The surface covered by this nanobody lay on uroporphyrin-III C-methyltransferase from Alphaproteobacteria. It took in one face of a helix near the C-terminus, along with neighbouring loops and a bit of strand. Every structure and outcome here was computed, and none comes from a binding measurement.

Target sequence: MAKQFDIDIARVHDEASDTDRTRLLVDRIWPRGIPKADLGHDDWIKDIAPTTELRKWFDHDPDKWREFRNRYLQELADNTDAVDRCLAWCRAGPVTLLFAAKDRDHNQAVVLRDYLKQRLKGSKS

Starting nanobody, numbered sequentially rather than by an antibody scheme: QVQLVETGGGLVQPGGSLRLSCTASGFTISGKVMTWYRQAPGKQRELVAVINVDGSKTNYTDSVRGRFTISRDNTKNMVYLQMNSLKPEDTAVYYCNVDSGESWGQGTQVTVSS

Structure prediction before any mutation:
């Protein structure tokens, strides 16, 4: 039995393939075109998402990716309540972080997954 | 008006039990994730327990796992925290919270002391 924590990411439009995974929506704004009854999420942790100011500054611009990542990591370090809520789910079992962005490589869920994994490696304190 | 009212706190000896209740008004808890937090004097507020929208998944902070149980009764619009095997370290004001995190009640004091 492995002690590794299982966190992946998926777009909100991707087909759900594993009913045992906890599905966490990590966008601040509800995804357009998806009724709430249809997403199949277990928690919507909107406060974990980048601030509106950071999201608007980034504006999906890949040239800003490294600075976005650094600023978002700083926001996460200061966001104890939302981070603890995510970590609690990650400790309970497999988690999928759901995001709406079309760019699968440059979005908040990529950064958040890495951050949560790092926090869980040091989880005994 | 969204309102959350916590009750059931009190003074109890180590090893004792308490059952906290959270009554919601101005909205229905159906379809919403509910949480319990606590805050001890001089400490930051910390998560205690979380329960998903239908109660099928729960989770707890490590220090209370196996001792505390979160539950919900959507028909009564209530959330509960059963606290067993209480320790002095559990002394805090306990708050319930809903989905958005925007509404906080005054909390209920739990004091564990011999």
């Amino acid at each position: 039995m492995a002690k590794q924590f299982d966190i992946d990411i998926a777009r909100v439009h991707d087909e759900a393939s594993d009913t045992d995974r906890t599905r966490l929506l990590v966008d601040r704004i509800w995804p357009r075109g998806i009724p709430k009854a249809d997403l199949g999420h277990d928690d919507w942790i909107k406060d974990i998402a980048p601030t509106t100011e950071l999201r608007k500054w980034f504006d999906h611009d890949p040239d800003k990716w490294r600075e976005f990542r650094n600023r978002y990591l700083q926001e996460l370090a200061d966001n104890t309540d939302a981070v603890d809520r995510c970590l609690a789910w990650c400790r309970a079992g497999p988690v999928t972080l759901l995001f709406a962005a079309k760019d699968r490589d440059h979005n908040q869920a990529v950064v958040l997954r890495d951050y949560l994994k790092q926090r869980l490696k040091g989880s005994k304190s | 008006q969204v309102q959350l009212v916590e009750t059931g706190g009190g003074l109890v000896q180590p090893g004792g039990s308490l059952r906290l209740s959270c009554t919601a008004s101005g909205f229905t808890i159906s379809g919403k994730v509910m949480t319990w937090y606590r805050q001890a004097p001089g400490k930051q507020r910390e998560l205690v327990a979380v329960i998903n929208v239908d109660g099928s998944k729960t989770n707890y902070t490590d220090s209370v796992r196996g001792r505390f149980t979160i539950s919900r009764d959507n028909t009564k619009n209530m959330v509960y925290l059963q606290m067993n095997s209480l320790k002095p370290e559990d002394t805090a004001v306990y708050y319930c919270n809903v989905d958005s995190g925007e509404s906080w009640g005054q909390g209920t004091q739990v004091t564990v002391s011999s």

The first variant was V33W, in CDR1. The starting design had no reliable placement on the target, so no contacts could be assigned to the valine. The edit ranked worse. The tryptophan version was also unplaced, leaving no structural explanation.

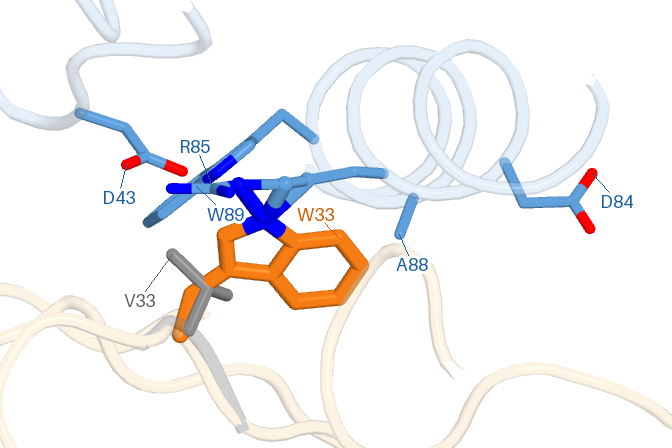
V33W near target D43, R85 and W89, with the old binder overlaid on the new pose, the old side chain gray, the new one orange and target residues blue. Each close-up shows one of several predicted models, with close polar atoms joined by dashes; the text follows the consensus of the predictions, so the two can differ.

V53D put an acid in CDR2, replacing a valine with no known partner. Predicted binding was unchanged, and the aspartate found no consistent contact.

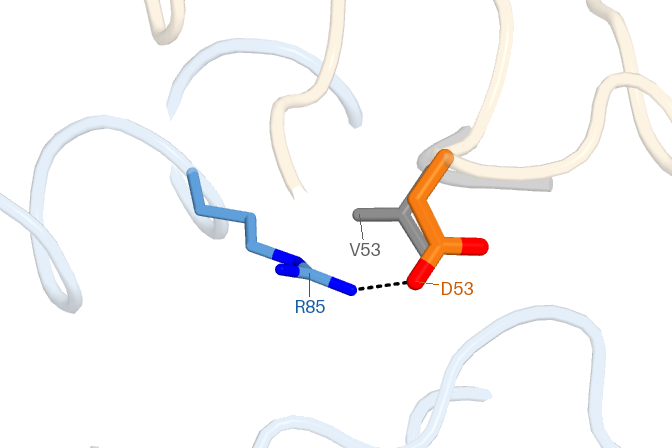
V53D near target R85, with the old binder overlaid on the new pose.

K57W replaced a CDR2 lysine, likewise unplaced, with a large aromatic. It was expected to hurt. The pose stayed uncertain, so contacts could not say why.

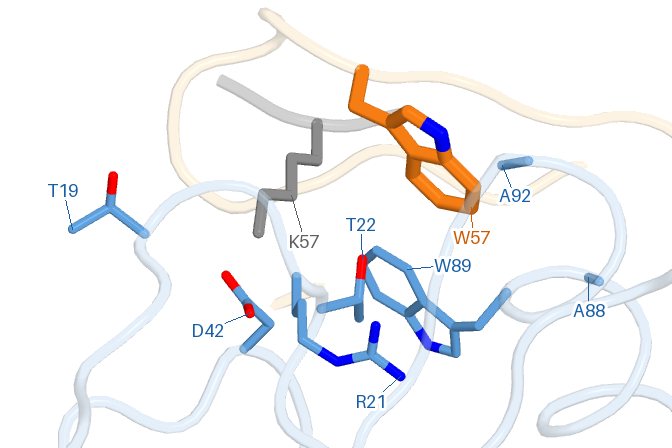
K57W with target T22, D42 and W89.

N52A removed the amide from a CDR2 asparagine whose contacts were still undefined. The variant ranked worse, again without a dependable pose to interpret.

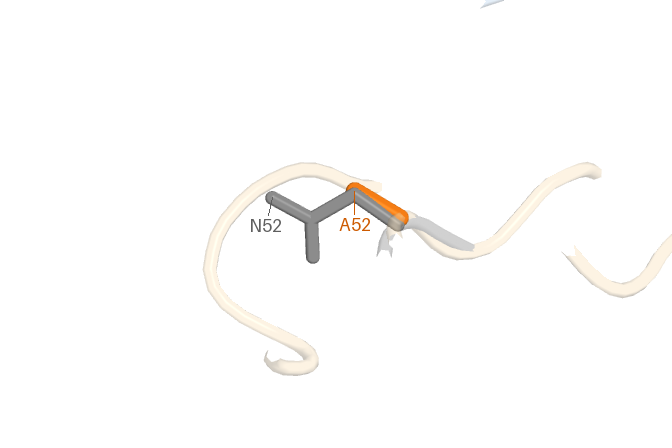
N52A, with the old binder overlaid on the new pose and no target residue close enough to draw.

K57N swapped the unplaced lysine for a shorter, neutral residue. The ranking hardly moved. The asparagine lay against target W89, but that contact brought no evident advantage.

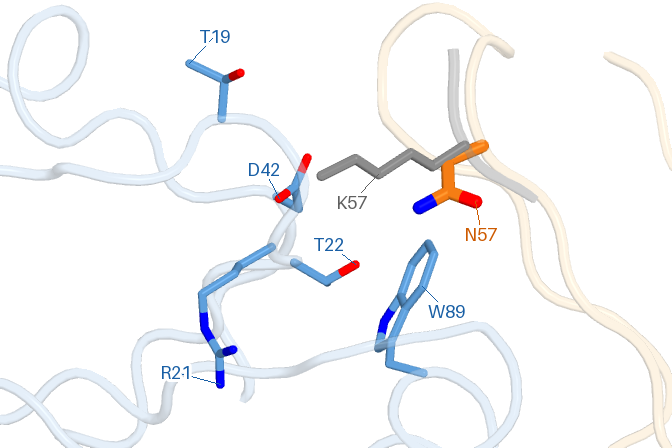
K57N with target T22, D42 and W89.

N52D gave the unplaced asparagine a negative charge while keeping its shape. Predicted binding stayed about level and the pose remained unresolved, so the starting sequence was still the best design so far.

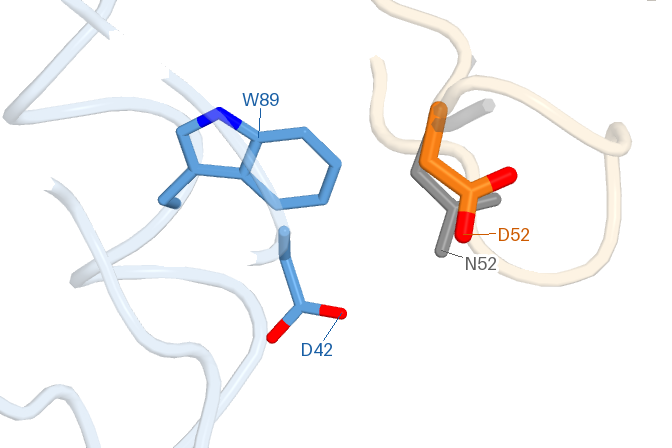
N52D with target D42 and W89.

N59P changed another CDR2 asparagine with no assignable contacts. It was predicted to improve binding greatly and was carried forward. The nanobody now had a defined pose, with the proline resting on A88 and W89 of the target helix. That nonpolar patch probably suited a compact residue better than an amide needing hydrogen-bond partners.

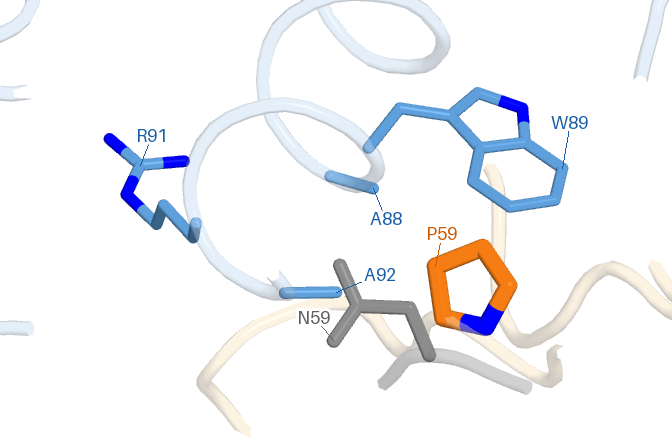
N59P with target A88, W89, R91 and A92.

V33W was then tried on the proline design, where the valine sat against target D43. This variant was far less likely to bind, by the model. The defined pose was lost, suggesting that an indole was too bulky for the space.

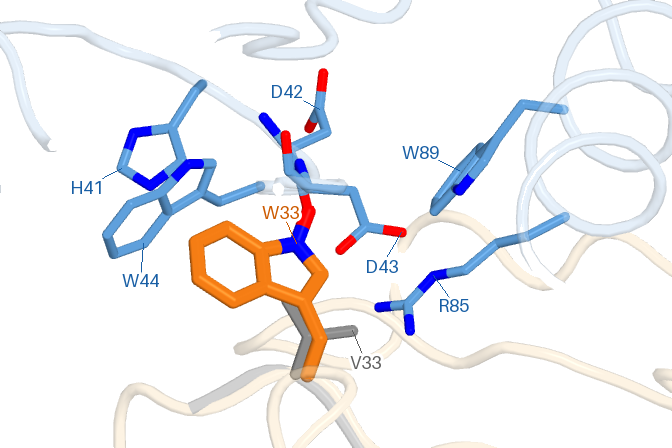
V33W with target D42, D43, R85 and W89.

E102K reversed the charge of a CDR3 glutamate that had no regular partner. Predicted binding was sharply reduced. The lysine only grazed target D47. Binder Y37 and D99 picked up contacts with target D81 and R85, but binder T35 and V50 let go of R85, and binder N52 lost its hydrogen bond to target D42. The cost seemed to come from this rearrangement.

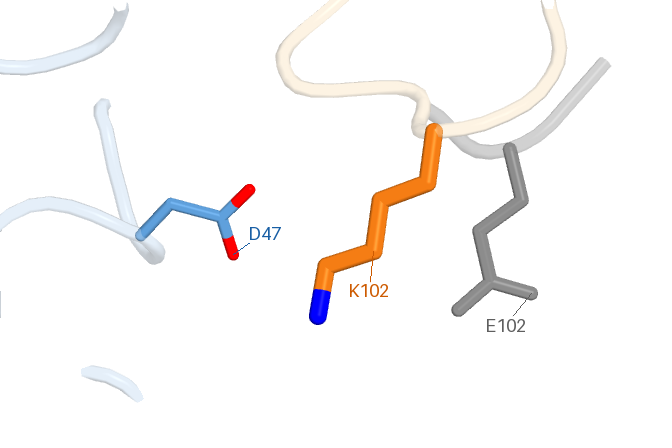
E102K with target D47.

V33P put a proline in place of the valine touching target D43. It ranked far worse. The D43 contact survived and binder Y37 reached target D81, but target R85 lost its hydrogen bond with binder T35 and its contact with V50, while binder D62 left target R91. Proline's constrained backbone may have distorted this end of CDR1.

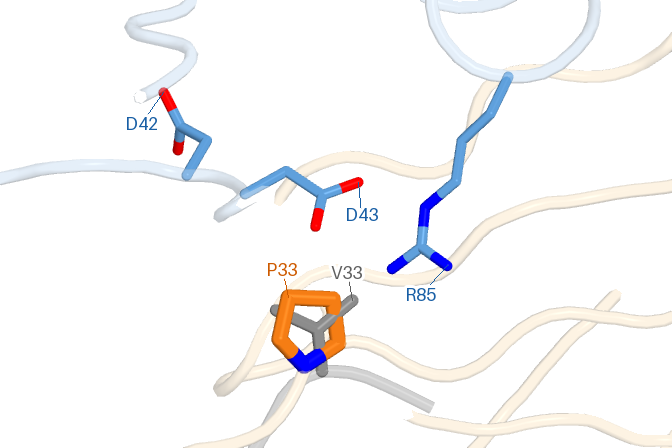
V33P with target D42, D43 and R85.

T58A trimmed a CDR2 threonine that made no lasting target contact. It was expected neither to help nor to hurt. The alanine made none either, consistent with a side chain facing away from the interface.

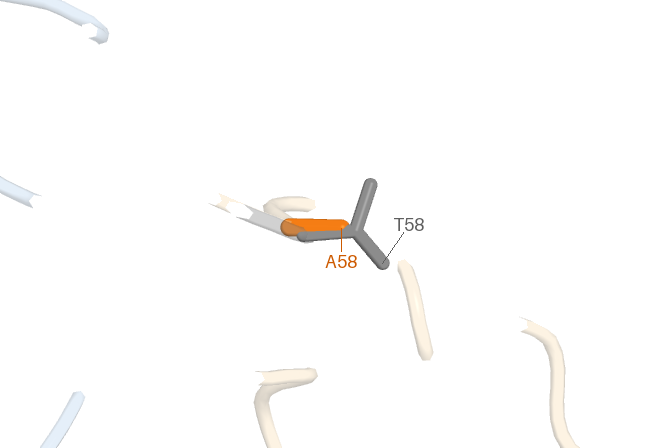
T58A, with no target residue close enough to draw.

D99N neutralised a CDR3 aspartate that had no stable contact at this stage. The edit was predicted to impair binding severely. The asparagine hydrogen-bonded to target R85 and the backbone of target W44, and binder Y37 met target D81. However, binder T35 and V50 lost R85, and binder N52 lost its bond to target D42. As with E102K, removing a CDR3 acid apparently shifted the interface unfavourably.

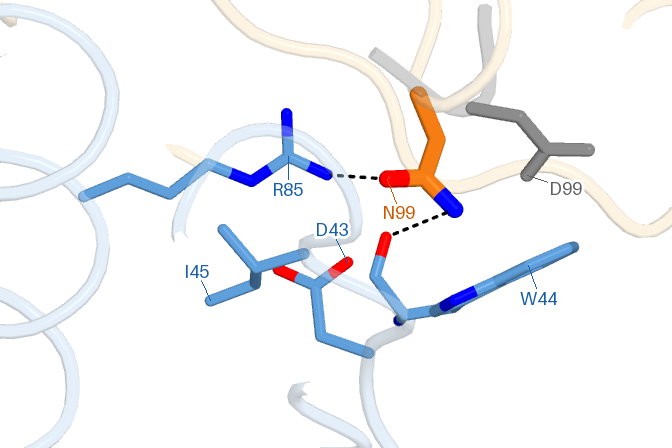
D99N with target D43, W44 and R85.

K57R altered a lysine that was by now well connected: it formed a salt bridge with target D42, lay along W89 and hydrogen-bonded to the R21 backbone. Predicted binding fell steeply. Arginine kept the salt bridge and the W89 contact, but hydrogen-bonded to target T22 and the T19 backbone instead. These contacts did not explain so large a drop, though the broader guanidinium may have fitted poorly.

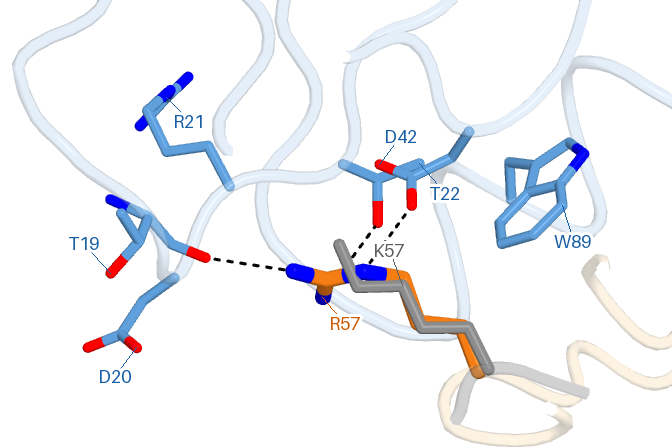
K57R with target T19, R21, T22, D42 and W89.

P59G removed the ring that rested on target A88 and W89. The variant ranked better and became the best design so far. Glycine only brushed A88, W89 and A92, yet binder L47, N52 and K57 gained contact with target D84, D42 and T22, respectively. Binder T35 and V50 lost target R85, and binder R45 lost a salt bridge with target D81. With asparagine, proline and glycine all compared, the likeliest reading was that less side chain here let the surrounding surfaces settle together.

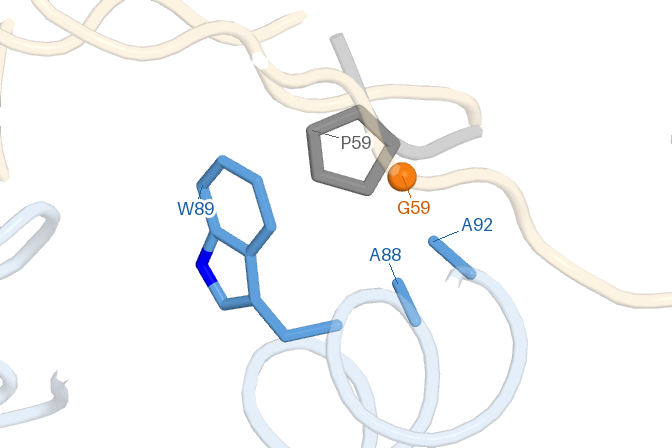
P59G with target A88, W89 and A92.

I51V shortened a CDR2 isoleucine at the fringe of target W89. Predicted binding was essentially unchanged. Valine kept the same marginal contact, so the extra carbon seemed to matter little.

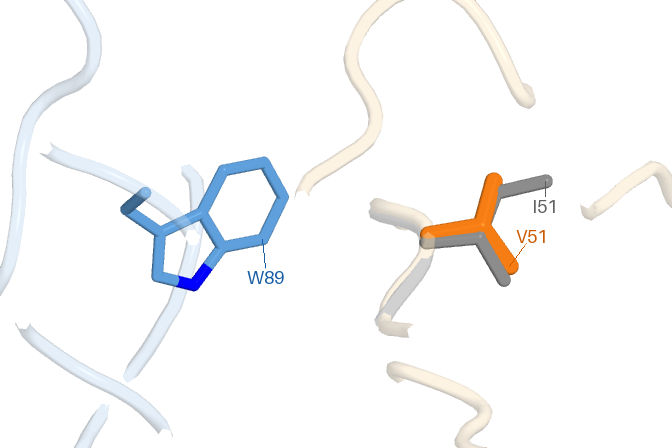
I51V with target W89.

S100W enlarged a CDR3 serine that lightly touched target D47 and R85. It was expected to hurt considerably. The tryptophan hydrogen-bonded to target D43 and leaned on R85, so the contacts alone did not account for the result. Crowding among these charged residues was one possibility.

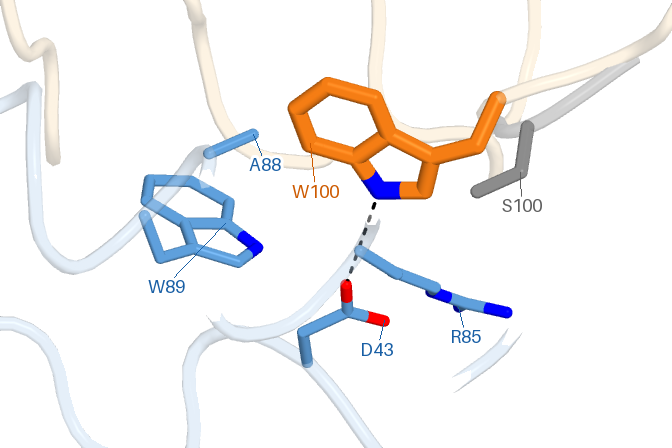
S100W near target D43, R85 and W89, with the old binder overlaid on the new pose.

N52P replaced the asparagine that nestled against target D42 and hydrogen-bonded to it. The model made this variant much less likely to bind. Proline, which cannot donate a hydrogen bond, touched target W89 instead. Binder K57 lost its close fit against D42 and W89, and binder R65 came off target R91. Both the missing bond and an altered loop shape probably contributed.

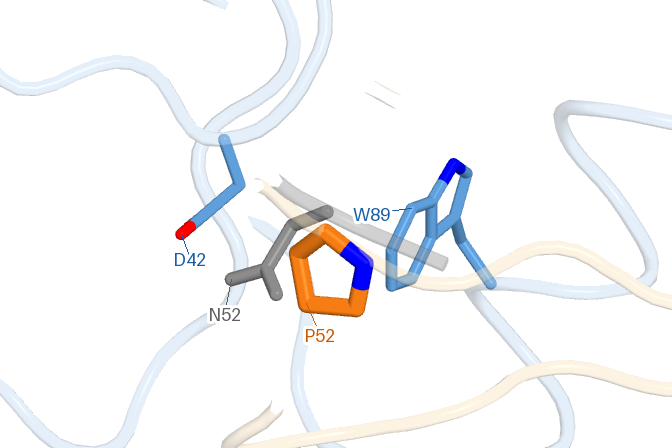
N52P with target D42 and W89.

N52Q lengthened that same D42-bonding side chain by one carbon. It ranked worse. Glutamine still touched target D42 but made no hydrogen bond, and binder K57 lost target T22. New contacts from binder Y37 and Q44 to target D81 and T80 did not compensate. Asparagine's reach appeared to matter, which also fitted alanine doing worse and the similarly shaped aspartate holding level, although those two variants had no reliable pose.

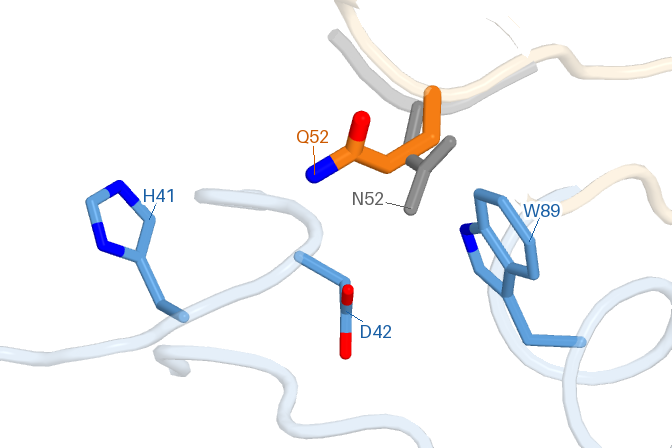
N52Q with target H41, D42 and W89.

V33G stripped away the valine side chain that touched target D43. Predicted binding was about the same, and the edit was not kept. The glycine backbone hydrogen-bonded to target R85, binder T35 touched R85 and Y37 reached target D81, while binder D62 and R65 lost target R91. Gains and losses seemingly cancelled, so this position tolerated a smaller residue better than bulk or a proline.

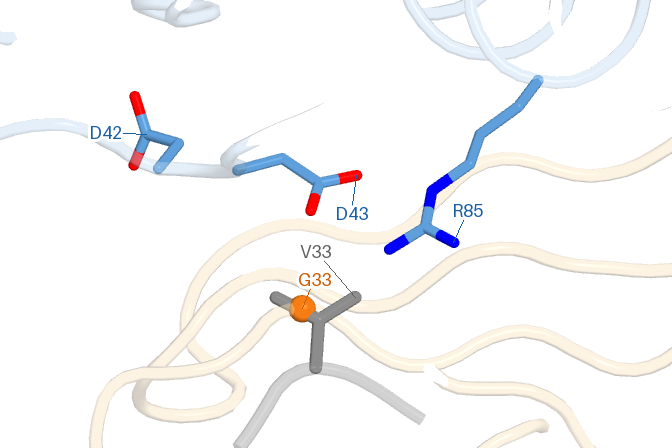
V33G with target D42, D43 and R85.

The best design overall was the P59G variant. It differed from the start only by N59G, ranked far better and had a confidently predicted interface.

Final sequence: QVQLVETGGGLVQPGGSLRLSCTASGFTISGKVMTWYRQAPGKQRELVAVINVDGSKTGYTDSVRGRFTISRDNTKNMVYLQMNSLKPEDTAVYYCNVDSGESWGQGTQVTVSS

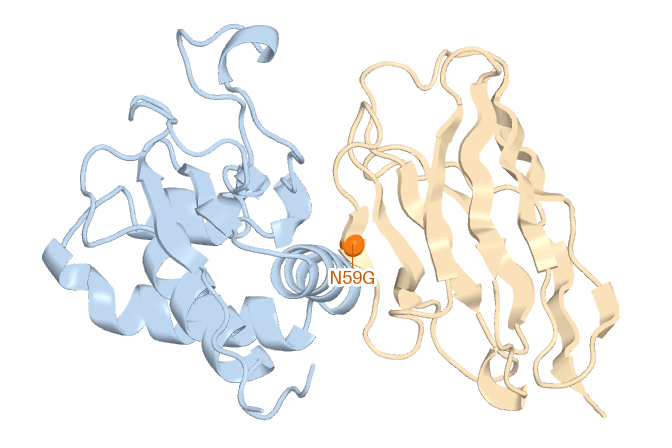
The final complex, with the target pale blue, the binder pale orange and the changed position shown as orange spheres.

Taken together, the predictions favoured a binder that met target D42 and W89 with CDR2 and laid framework residues along the helix. Position 59 did best as glycine, facing target A88, W89 and A92. Position 52 favoured asparagine, a short hydrogen-bond donor for target D42. Position 57 favoured lysine, whose slim chain lay against target T22 and W89 while it paired with D42 and bonded to the T19 and R21 backbones.

Around that core, binder V33 touched target D43, and the D99 backbone bonded to target R85. In positions that were never varied, hydrophobic V50 and L47 covered target W89 and D84/R85, respectively, while D62 formed a salt bridge with target R91. Binder R65 also rested on R91, though close to the like charge of target K3.

The predictions argued against tryptophan at 33, 57 or 100, proline at 33 or 52, glutamine or alanine at 52, and arginine at 57. They also favoured keeping the CDR3 acids at 99 and 102. Several variants gained contacts and still ranked lower, so the model's preference on this surface seemed to be for a close overall fit with the D42 interactions intact.